Single-residue changes in a nanobody modelled against an archaeal DUF86 protein

The target is an archaeal DUF86 domain-containing protein, and the sequence used may cover only one domain of it. The site is a largely helical surface where charged side chains lie among hydrophobic ones. The binder is a 113-residue nanobody (VHH), numbered sequentially along its chain rather than by an antibody scheme. All structures and binding effects described here are computed, and none has been measured.

Target sequence: MEKEREKRYRQKIDGLIDRLEFIEENFPASAEELKENRIIRKSLYKEFQEIAEIISDIAAMVTKDNKKTVEDDYSNIEKLCKALKLDKTLCSTLKRANGLRNVLIHEYNGINDDLAYESISEILPYLKLFANKIIEWLEKNF

Starting nanobody sequence: QVQLVESGGGLVQPGRSLRLSCAASGYRFIFMYMAWYRQAPGKQRELVASIVTPDYTEYADSVKGRFTISRDNGKNTVYLQMNSLKPEDTAVYYCNVMLTSYWGQGTQVTVSS

Structure prediction before any mutation:
Amino acid sequence: MEKEREKRYRQKIDGLIDRLEFIEENFPASAEELKENRIIRKSLYKEFQEIAEIISDIAAMVTKDNKKTVEDDYSNIEKLCKALKLDKTLCSTLKRANGLRNVLIHEYNGINDDLAYESISEILPYLKLFANKIIEWLEKNF
Amino acid sequence: QVQLVESGGGLVQPGRSLRLSCAASGYRFIFMYMAWYRQAPGKQRELVASIVTPDYTEYADSVKGRFTISRDNGKNTVYLQMNSLKPEDTAVYYCNVMLTSYWGQGTQVTVSS
Repeated sequence: MEKEREKRYRQKIDGLIDRLEFIEENFPASAEELKENRIIRKSLYKEFQEIAEIISDIAAMVTKDNKKTVEDDYSNIEKLCKALKLDKTLCSTLKRANGLRNVLIHEYNGINDDLAYESISEILPYLKLFANKIIEWLEKNF
Repeated sequence: QVQLVESGGGLVQPGRSLRLSCAASGYRFIFMYMAWYRQAPGKQRELVASIVTPDYTEYADSVKGRFTISRDNGKNTVYLQMNSLKPEDTAVYYCNVMLTSYWGQGTQVTVSS
């Protein structure tokens, strides 16, 4: 059981790292480039949404494995942070990622591309840290 | 092609300081999660320090208060300032882009009387 569960976590982490590397290799040099190139913009926003989905999946998995009730994404992220003893900076960044995902999915067409560019830029380095924290947690518990 | 080149190692007496540099090329530096590792003869490679942003660093307990990791994005370089060196700090020091197989060649640090 634990070996199969560990494999599922590692598959999620591998997907997270792969997408982070893709974004890093293709990140626009400026917010202006993002605004001017629809293919880059749609790709970046979609990849970020997928990353946030992976984080939500991991949060739900950790919540369930910790014998806590799986709830909404924000609540599951809180439980993930407590279970892994993540510091305040990393935990608040995971919550920011979830919030930005909701904005990017939103149909209002009021997305401020400058703010999204800035927010993604600030969030991404911490998502690599998060990936490492999950790997460390897996090595201790499986 | 990603390349990491360490420099700044050498032979020093206990209590002295060294500053290591890791020059990176071929990698988009703005998102680099970088680390210094070290490996003493006959031991496993161990994490010494890591840096996510200029304001977010982590250290092994054995080096806290003595070592400082920093980065200069303008020069694509990560530094390790090593103060109050002890014989047990003797090792080959490697820089690494975390979560990747990109490693430098290593630089030897020897702390001896």

In the starting model, CDR1 reaches target Glu24, Glu25 and Phe27 and the helix running from Leu124 to Asn132. CDR2 meets that helix and the neighbouring Asp87 and Thr89, while CDR3 lies against target Ile17, Lys128 and Asn132. Each design makes one change to the current lead, initially the starting nanobody, and is compared with that lead.

1. The first design carries p.Ser50Leu in CDR2, where the binder's serine makes no stable contact with the target. Predicted affinity decreases sharply. The variant cannot be placed on the target with confidence, so its contacts offer no explanation. One possibility is that leucine crowds neighbouring binder residues that form the binding surface. Ser50 is retained.

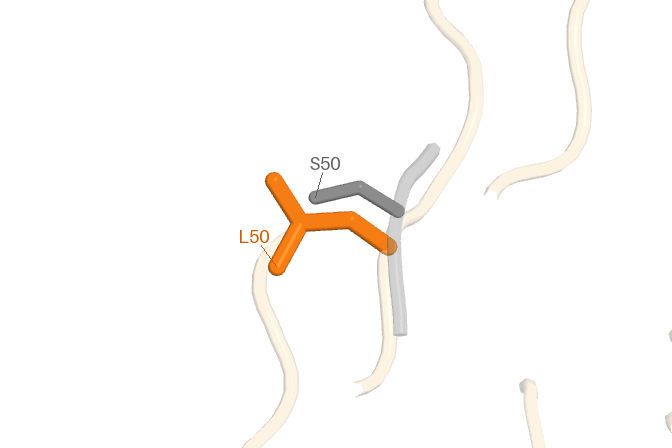
Close-up of p.Ser50Leu, with no target residue near enough to be drawn; throughout the close-ups, the old side chain is gray, the new one orange and target residues blue. These views use one predicted model apiece and draw its polar contacts as dashes; some don't hold up in repeat predictions, and the text doesn't count them.

2. In CDR3, p.Leu99Val shortens a side chain that rests against target Ile17, Lys128 and Asn132. The predicted effect is negative. Valine still meets Lys128 and Asn132 but no longer reaches Ile17. This suggests that the site needs the length of leucine as well as its hydrophobicity, and the change is dropped.

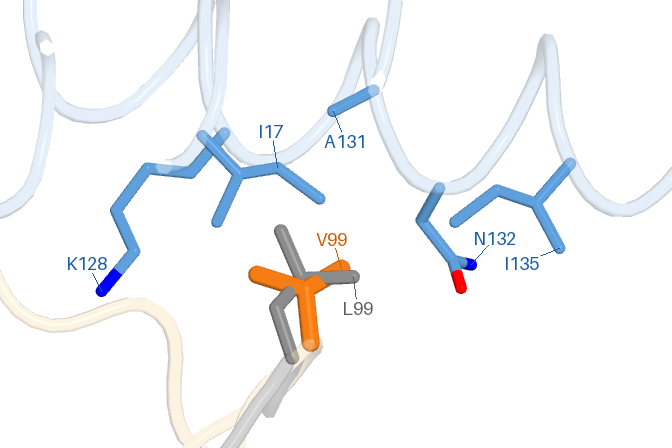
The p.Leu99Val change with target Ile17, Lys128, Ala131, Asn132 and Ile135.

3. Binder Tyr33, in CDR1, lies against target Lys128, Leu129 and Asn132 and hydrogen-bonds to Asn132. Replacing it through p.Tyr33Leu is predicted to be damaging. Leucine keeps only the Leu129 contact, and a new hydrogen bond from binder Arg28 to the backbone of target Phe27 does not make up the difference. The flat ring and its hydroxyl probably cover this part of the helix better than a branched aliphatic group can. Tyr33 stays.

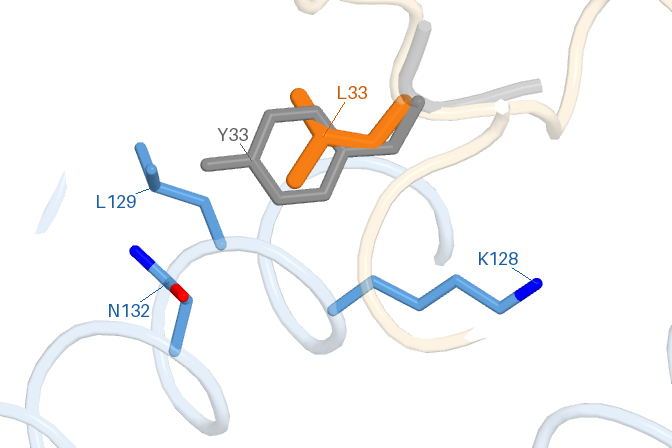
Target Lys128, Leu129 and Asn132 around p.Tyr33Leu.

4. At the same position, p.Tyr33Ala leaves a methyl group in place of the ring that meets target Lys128, Leu129 and Asn132. Predicted affinity decreases steeply, and no reliable binding arrangement emerges. Since leucine costs less than alanine, side-chain bulk here appears to help seat the nanobody on the helix. The starting nanobody remains the current lead.

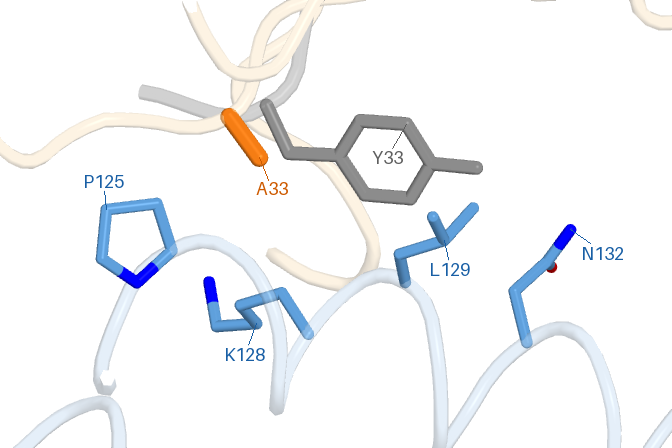
The p.Tyr33Ala change beside target Pro125, Lys128, Leu129 and Asn132.

5. The change p.Tyr56Arg alters a CDR2 residue that hydrogen-bonds to target Asp87 and contacts Asp87, Thr89, Tyr126 and Leu129. The predicted effect is negative. Arginine forms a salt bridge with Asp87 and still touches Tyr126 and Leu129, but it loses Thr89 and brings positive charge close to target Lys133. Repulsion and poorer packing plausibly outweigh the new ion pair, so a nearby acid is not reason enough to introduce a base. Tyr56 is kept.

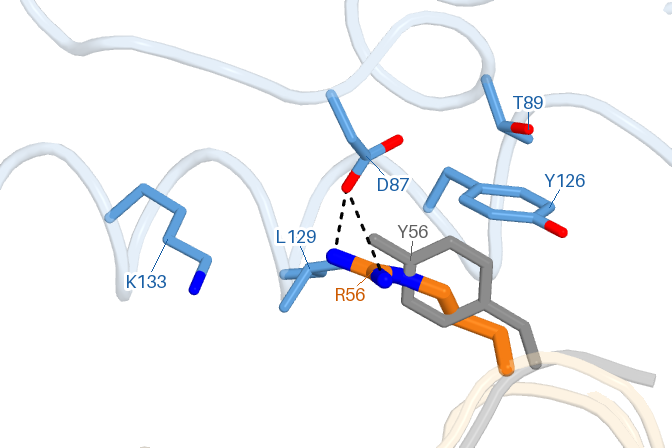
Close-up of p.Tyr56Arg with target Asp87, Thr89, Tyr126, Leu129 and Lys133.

6. In CDR1, p.Arg28Asn replaces a long, charged side chain that lies against target Glu24 and Glu25. The change is predicted to be tolerated, leaving affinity about the same. Asparagine gives up that packing and hydrogen-bonds to the backbone of Glu24. Arginine has no salt bridge to lose in this arrangement, which may explain the even exchange. The current lead keeps Arg28.

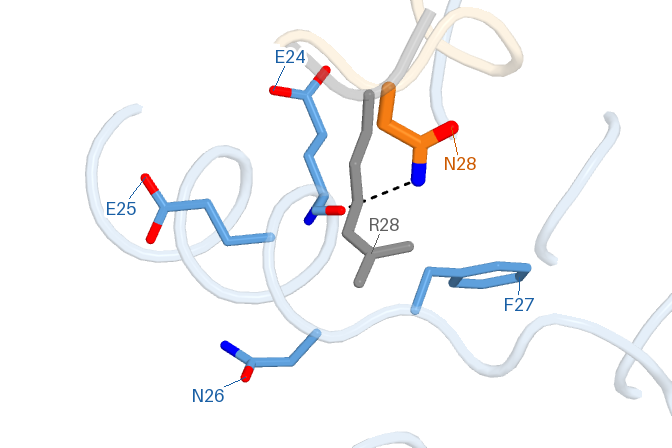
The p.Arg28Asn change near target Glu24, Glu25, Asn26 and Phe27.

7. With p.Leu99Glu, an acid replaces the CDR3 leucine that contacts target Ile17, Lys128 and Asn132. This is predicted to be severely damaging. The modelled placement is too uncertain for contacts to be assigned. Although Lys128 could in principle pair with glutamate, moving a carboxylate out of water and next to Ile17 is probably too costly. Leu99 is retained.

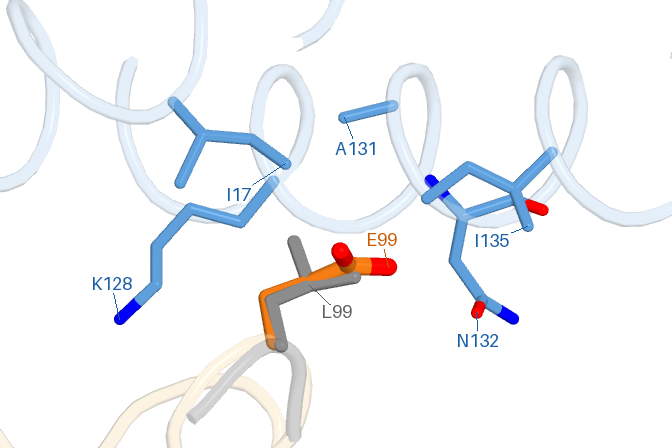
The p.Leu99Glu variant superimposed on the earlier design's pose, with target Ile17, Lys128, Ala131, Asn132 and Ile135.

8. Binder Ile30, in CDR1, has no persistent target contact, and p.Ile30Arg makes it long and charged. Predicted affinity increases. Arginine only brushes target Phe27, Tyr117, Ser121 and Pro125. Elsewhere, binder Arg28 gains a hydrogen bond to the Phe27 backbone and binder Leu99 gains contact with target Ala131. The benefit may therefore come from a small adjustment of the whole interface more than from the arginine's own contacts. This design becomes the current lead.

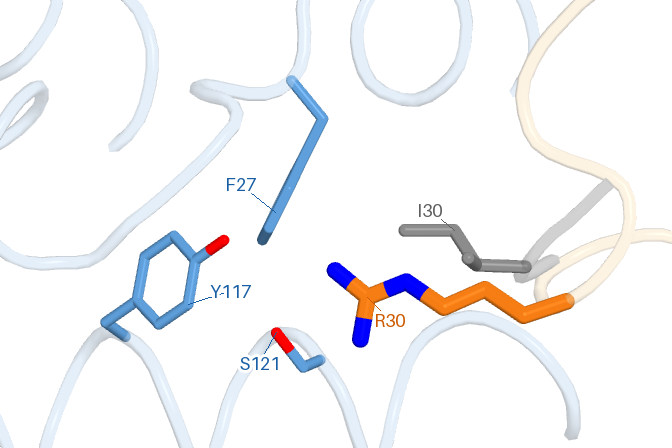
Target Phe27, Tyr117 and Ser121 beside p.Ile30Arg.

9. The change p.Phe31Tyr adds a hydroxyl to a CDR1 ring that, in the current lead, contacts target Glu24, Phe27, Ser121, Leu124 and Pro125. Predicted affinity decreases. Tyrosine retains only Ser121, and binder Arg28 loses its bond to the Phe27 backbone, although the backbone of binder Met98 gains one to target Lys128. The largely hydrophobic patch seems unable to accommodate a larger, more polar ring. The change is not kept.

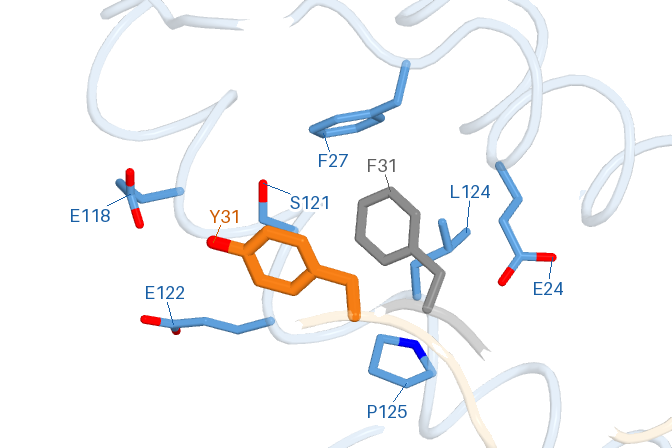
Close-up of p.Phe31Tyr with target Glu24, Phe27, Glu118, Ser121, Glu122, Leu124 and Pro125.

10. In p.Phe31Leu, an aliphatic side chain replaces the same ring and faces the patch of target Glu24, Phe27, Ser121, Leu124 and Pro125. The predicted effect is positive. Leucine keeps Phe27, Ser121 and Leu124, while binder Arg30 gains a hydrogen bond to Ser121 and binder Arg28 gains contact with target Glu25. Binder Tyr33 and Leu99 lose their packing against target Asn132 and Ala131, respectively. A smaller residue may let CDR1 settle more comfortably, even though it touches less of the target itself. The current lead now carries p.Ile30Arg + p.Phe31Leu.

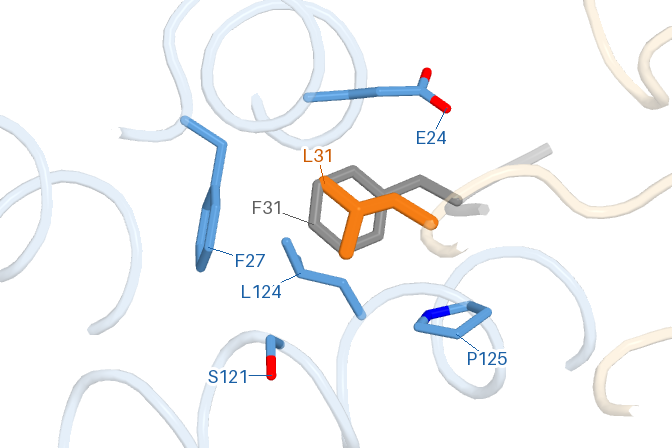
The p.Phe31Leu change among target Glu24, Phe27, Ser121, Leu124 and Pro125.

11. The change p.Tyr56Thr keeps a hydroxyl but removes the ring that spans target Asp87, Thr89, Tyr126 and Leu129 and carries the hydrogen bond to Asp87. The predicted effect is strongly negative. Threonine touches and hydrogen-bonds to Tyr126 alone. It is probably too short to bridge the helix and the Asp87 loop as tyrosine does, and it is not adopted.

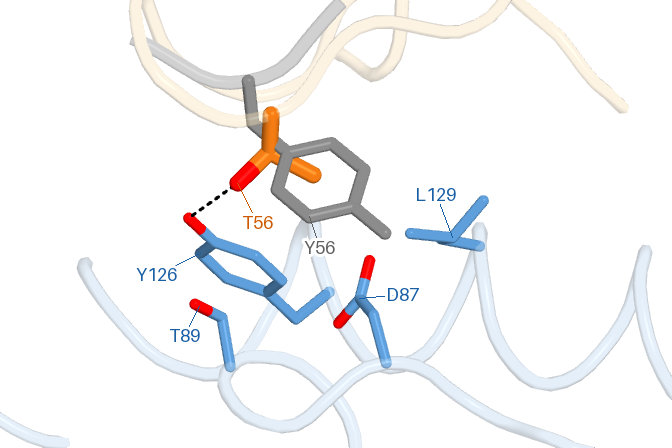
Target Asp87, Thr89, Tyr126 and Leu129 around p.Tyr56Thr.

12. In the current lead, binder Tyr33 rests against target Lys128 and Leu129, and p.Tyr33Phe removes only its hydroxyl. The change is predicted to be damaging. Phenylalanine keeps both contacts, and binder Arg30 gains a hydrogen bond to target Tyr117, so the contacts do not account for the loss. The starting model's bond to Asn132 hints at a role for the hydroxyl, but that bond is not evident in this lead. Tyr33 is retained.

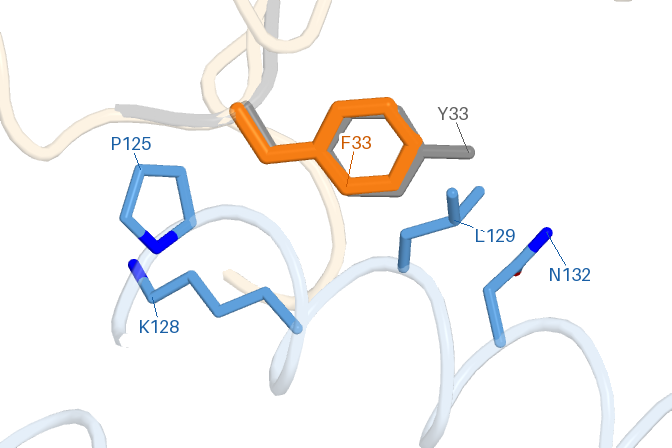
Close-up of p.Tyr33Phe with target Pro125, Lys128, Leu129 and Asn132.

13. With p.Tyr56Trp, a larger ring system replaces the tyrosine that hydrogen-bonds to target Asp87 and also meets Thr89, Tyr126 and Leu129. Predicted affinity decreases markedly. Tryptophan reproduces all these contacts, including the hydrogen bond, so they leave the result unexplained. Together with the arginine and threonine designs, this suggests a site closely matched to the size and shape of tyrosine. The current lead is unchanged.

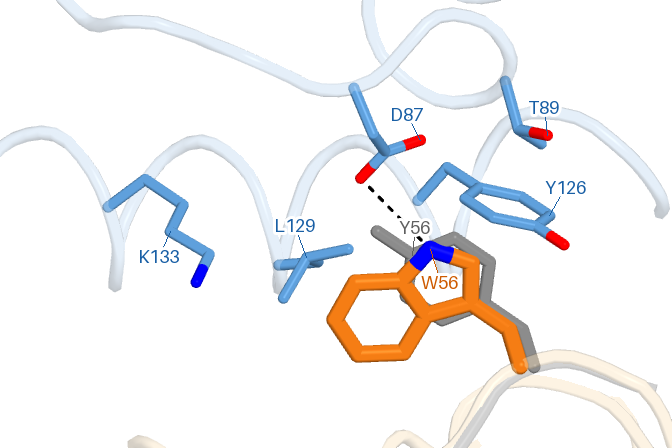
The p.Tyr56Trp change with target Asp87, Thr89, Tyr126, Leu129 and Lys133.

14. Binder Thr53, in CDR2, touches target Tyr126 and hydrogen-bonds to it in the current lead. The change p.Thr53Ile is predicted to be highly damaging. Isoleucine still lies against Tyr126, but its side chain cannot form the hydrogen bond. Loss of that polar partner, perhaps with crowding from the added bulk, is the likely cause. Thr53 stays.

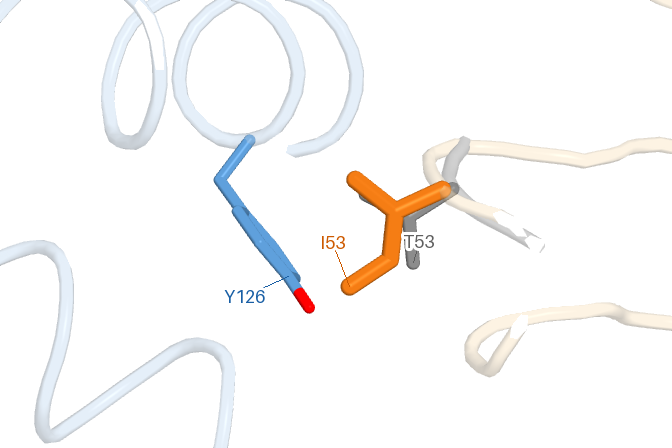
Target Tyr126 beside p.Thr53Ile.

15. The change p.Leu31Ala trims the CDR1 side chain that contacts target Phe27, Ser121 and Leu124. It is predicted to be advantageous. Alanine merely grazes target Glu24, and the surrounding loop rearranges. Binder Tyr27 gains contact with target Glu24 and Glu25, while binder Arg28 leaves Glu24, Glu25 and Phe27 for Asn26 and a salt bridge with Glu33. In this model, binder Phe29 meets target Phe27 and Ser121, and binder Met32 covers Glu24, Phe27, Leu124 and Pro125, the patch originally occupied by Phe31. A small residue at position 31 apparently makes room for its neighbours to fit the target better. This design becomes the current lead.

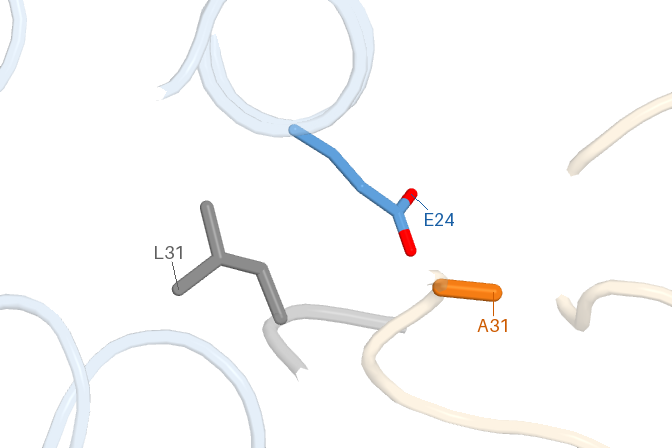
The p.Leu31Ala change near target Glu24, with the previous binder superimposed on the new pose.

16. The change p.Arg28His replaces the arginine that now touches target Asn26 and pairs with target Glu33. Predicted affinity decreases greatly. Histidine instead contacts target Phe27 and hydrogen-bonds to Ser121. Binder Arg30 gains a bond to Ser121 and Ala31 touches Leu124, but binder Phe29 loses its target contacts and the Met32 backbone loses a hydrogen bond to Glu24. The salt bridge may hold the rearranged loop in place, which would explain why asparagine is tolerated in design 6, where that bridge is absent. Arg28 is kept.

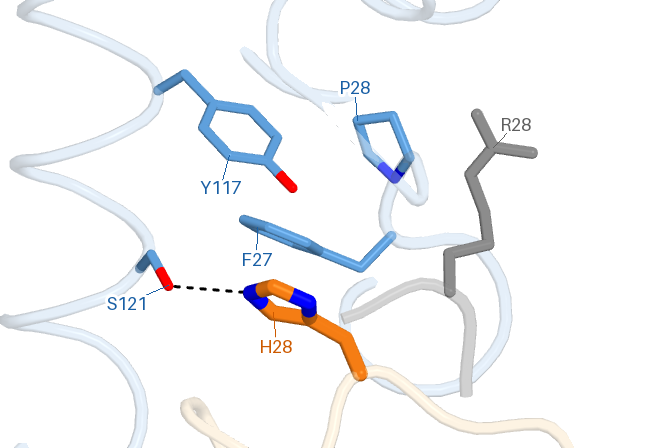
The p.Arg28His change with target Phe27, Pro28, Tyr117 and Ser121, the previous binder being superimposed on the new pose.

17. In CDR3, p.Leu99Lys puts a positive charge in place of the leucine lying against target Ile17, Lys128, Ala131 and Asn132. The predicted effect is strongly negative. Lysine leaves this site to touch target Ile135 and form a salt bridge with Glu139. New contacts arise from binder Val2 and Arg28 to target Glu25, and the backbone bond to Lys128 passes from binder Met98 to Val97. However, binder Thr53 loses its bond to Tyr126 and Phe29 loses Ser121. As with glutamate, a charge seems unsuited to the site that leucine fills, and the change is dropped.

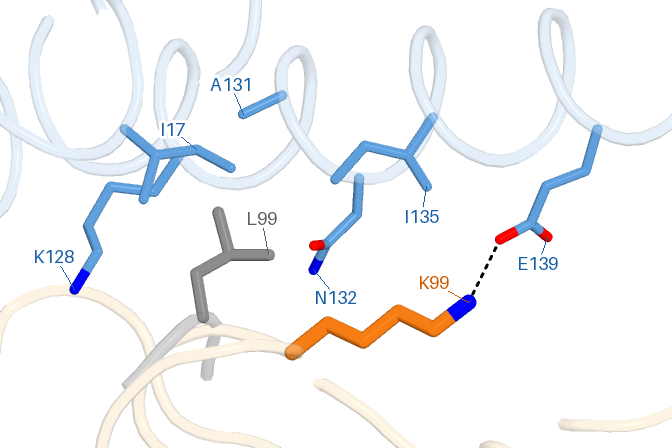
Close-up of p.Leu99Lys with target Ile17, Lys128, Ala131, Asn132, Ile135 and Glu139.

The best design overall is design 15, which differs from the start by p.Ile30Arg + p.Phe31Ala. Its predicted affinity is much higher than that of the starting nanobody, and its interface is modelled with confidence.

Final nanobody sequence: QVQLVESGGGLVQPGRSLRLSCAASGYRFRAMYMAWYRQAPGKQRELVASIVTPDYTEYADSVKGRFTISRDNGKNTVYLQMNSLKPEDTAVYYCNVMLTSYWGQGTQVTVSS

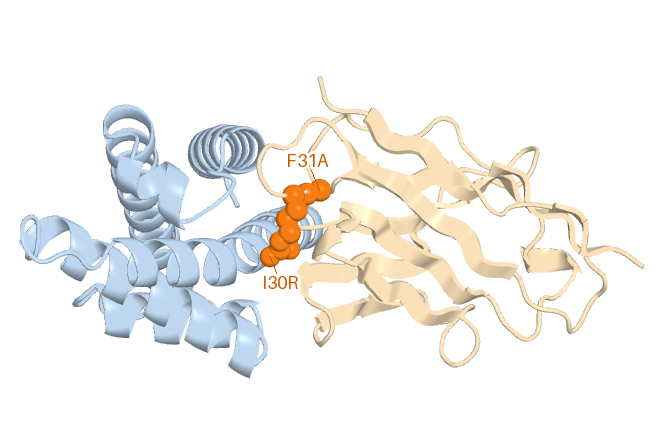
The whole final complex, with the target in pale blue, the binder in pale orange and the side chains that differ from the start as orange spheres.

On this target, the predictions favor a binder that covers the Leu124 to Asn132 helix with closely fitted side chains. Binder positions 33 and 56 each need tyrosine, the first against target Lys128 and Leu129 and the second reaching from Tyr126 and Leu129 to Asp87. Position 53 suits a small hydrogen-bonding residue facing Tyr126, and position 99 an uncharged, hydrophobic one long enough to reach Ile17. Binder Val52 on the helix, Glu58 paired with target Lys133, and Thr100 and Tyr102 at target Glu21 and Glu25 also take part, though none is varied here.

In CDR1, the predictions favor arginine at position 30, although it makes no steady contact in the final model, and alanine at 31. That combination leaves binder Phe29 and Met32 on the patch around target Phe27, with Arg28 paired with target Glu33. They disfavor a large ring at 31, histidine at 28 in the rearranged loop, leucine at 50, loss of the hydroxyl at 33 or 53, and either charge at 99. At positions 56 and 99, a new salt bridge is not predicted to repay the packing it displaces.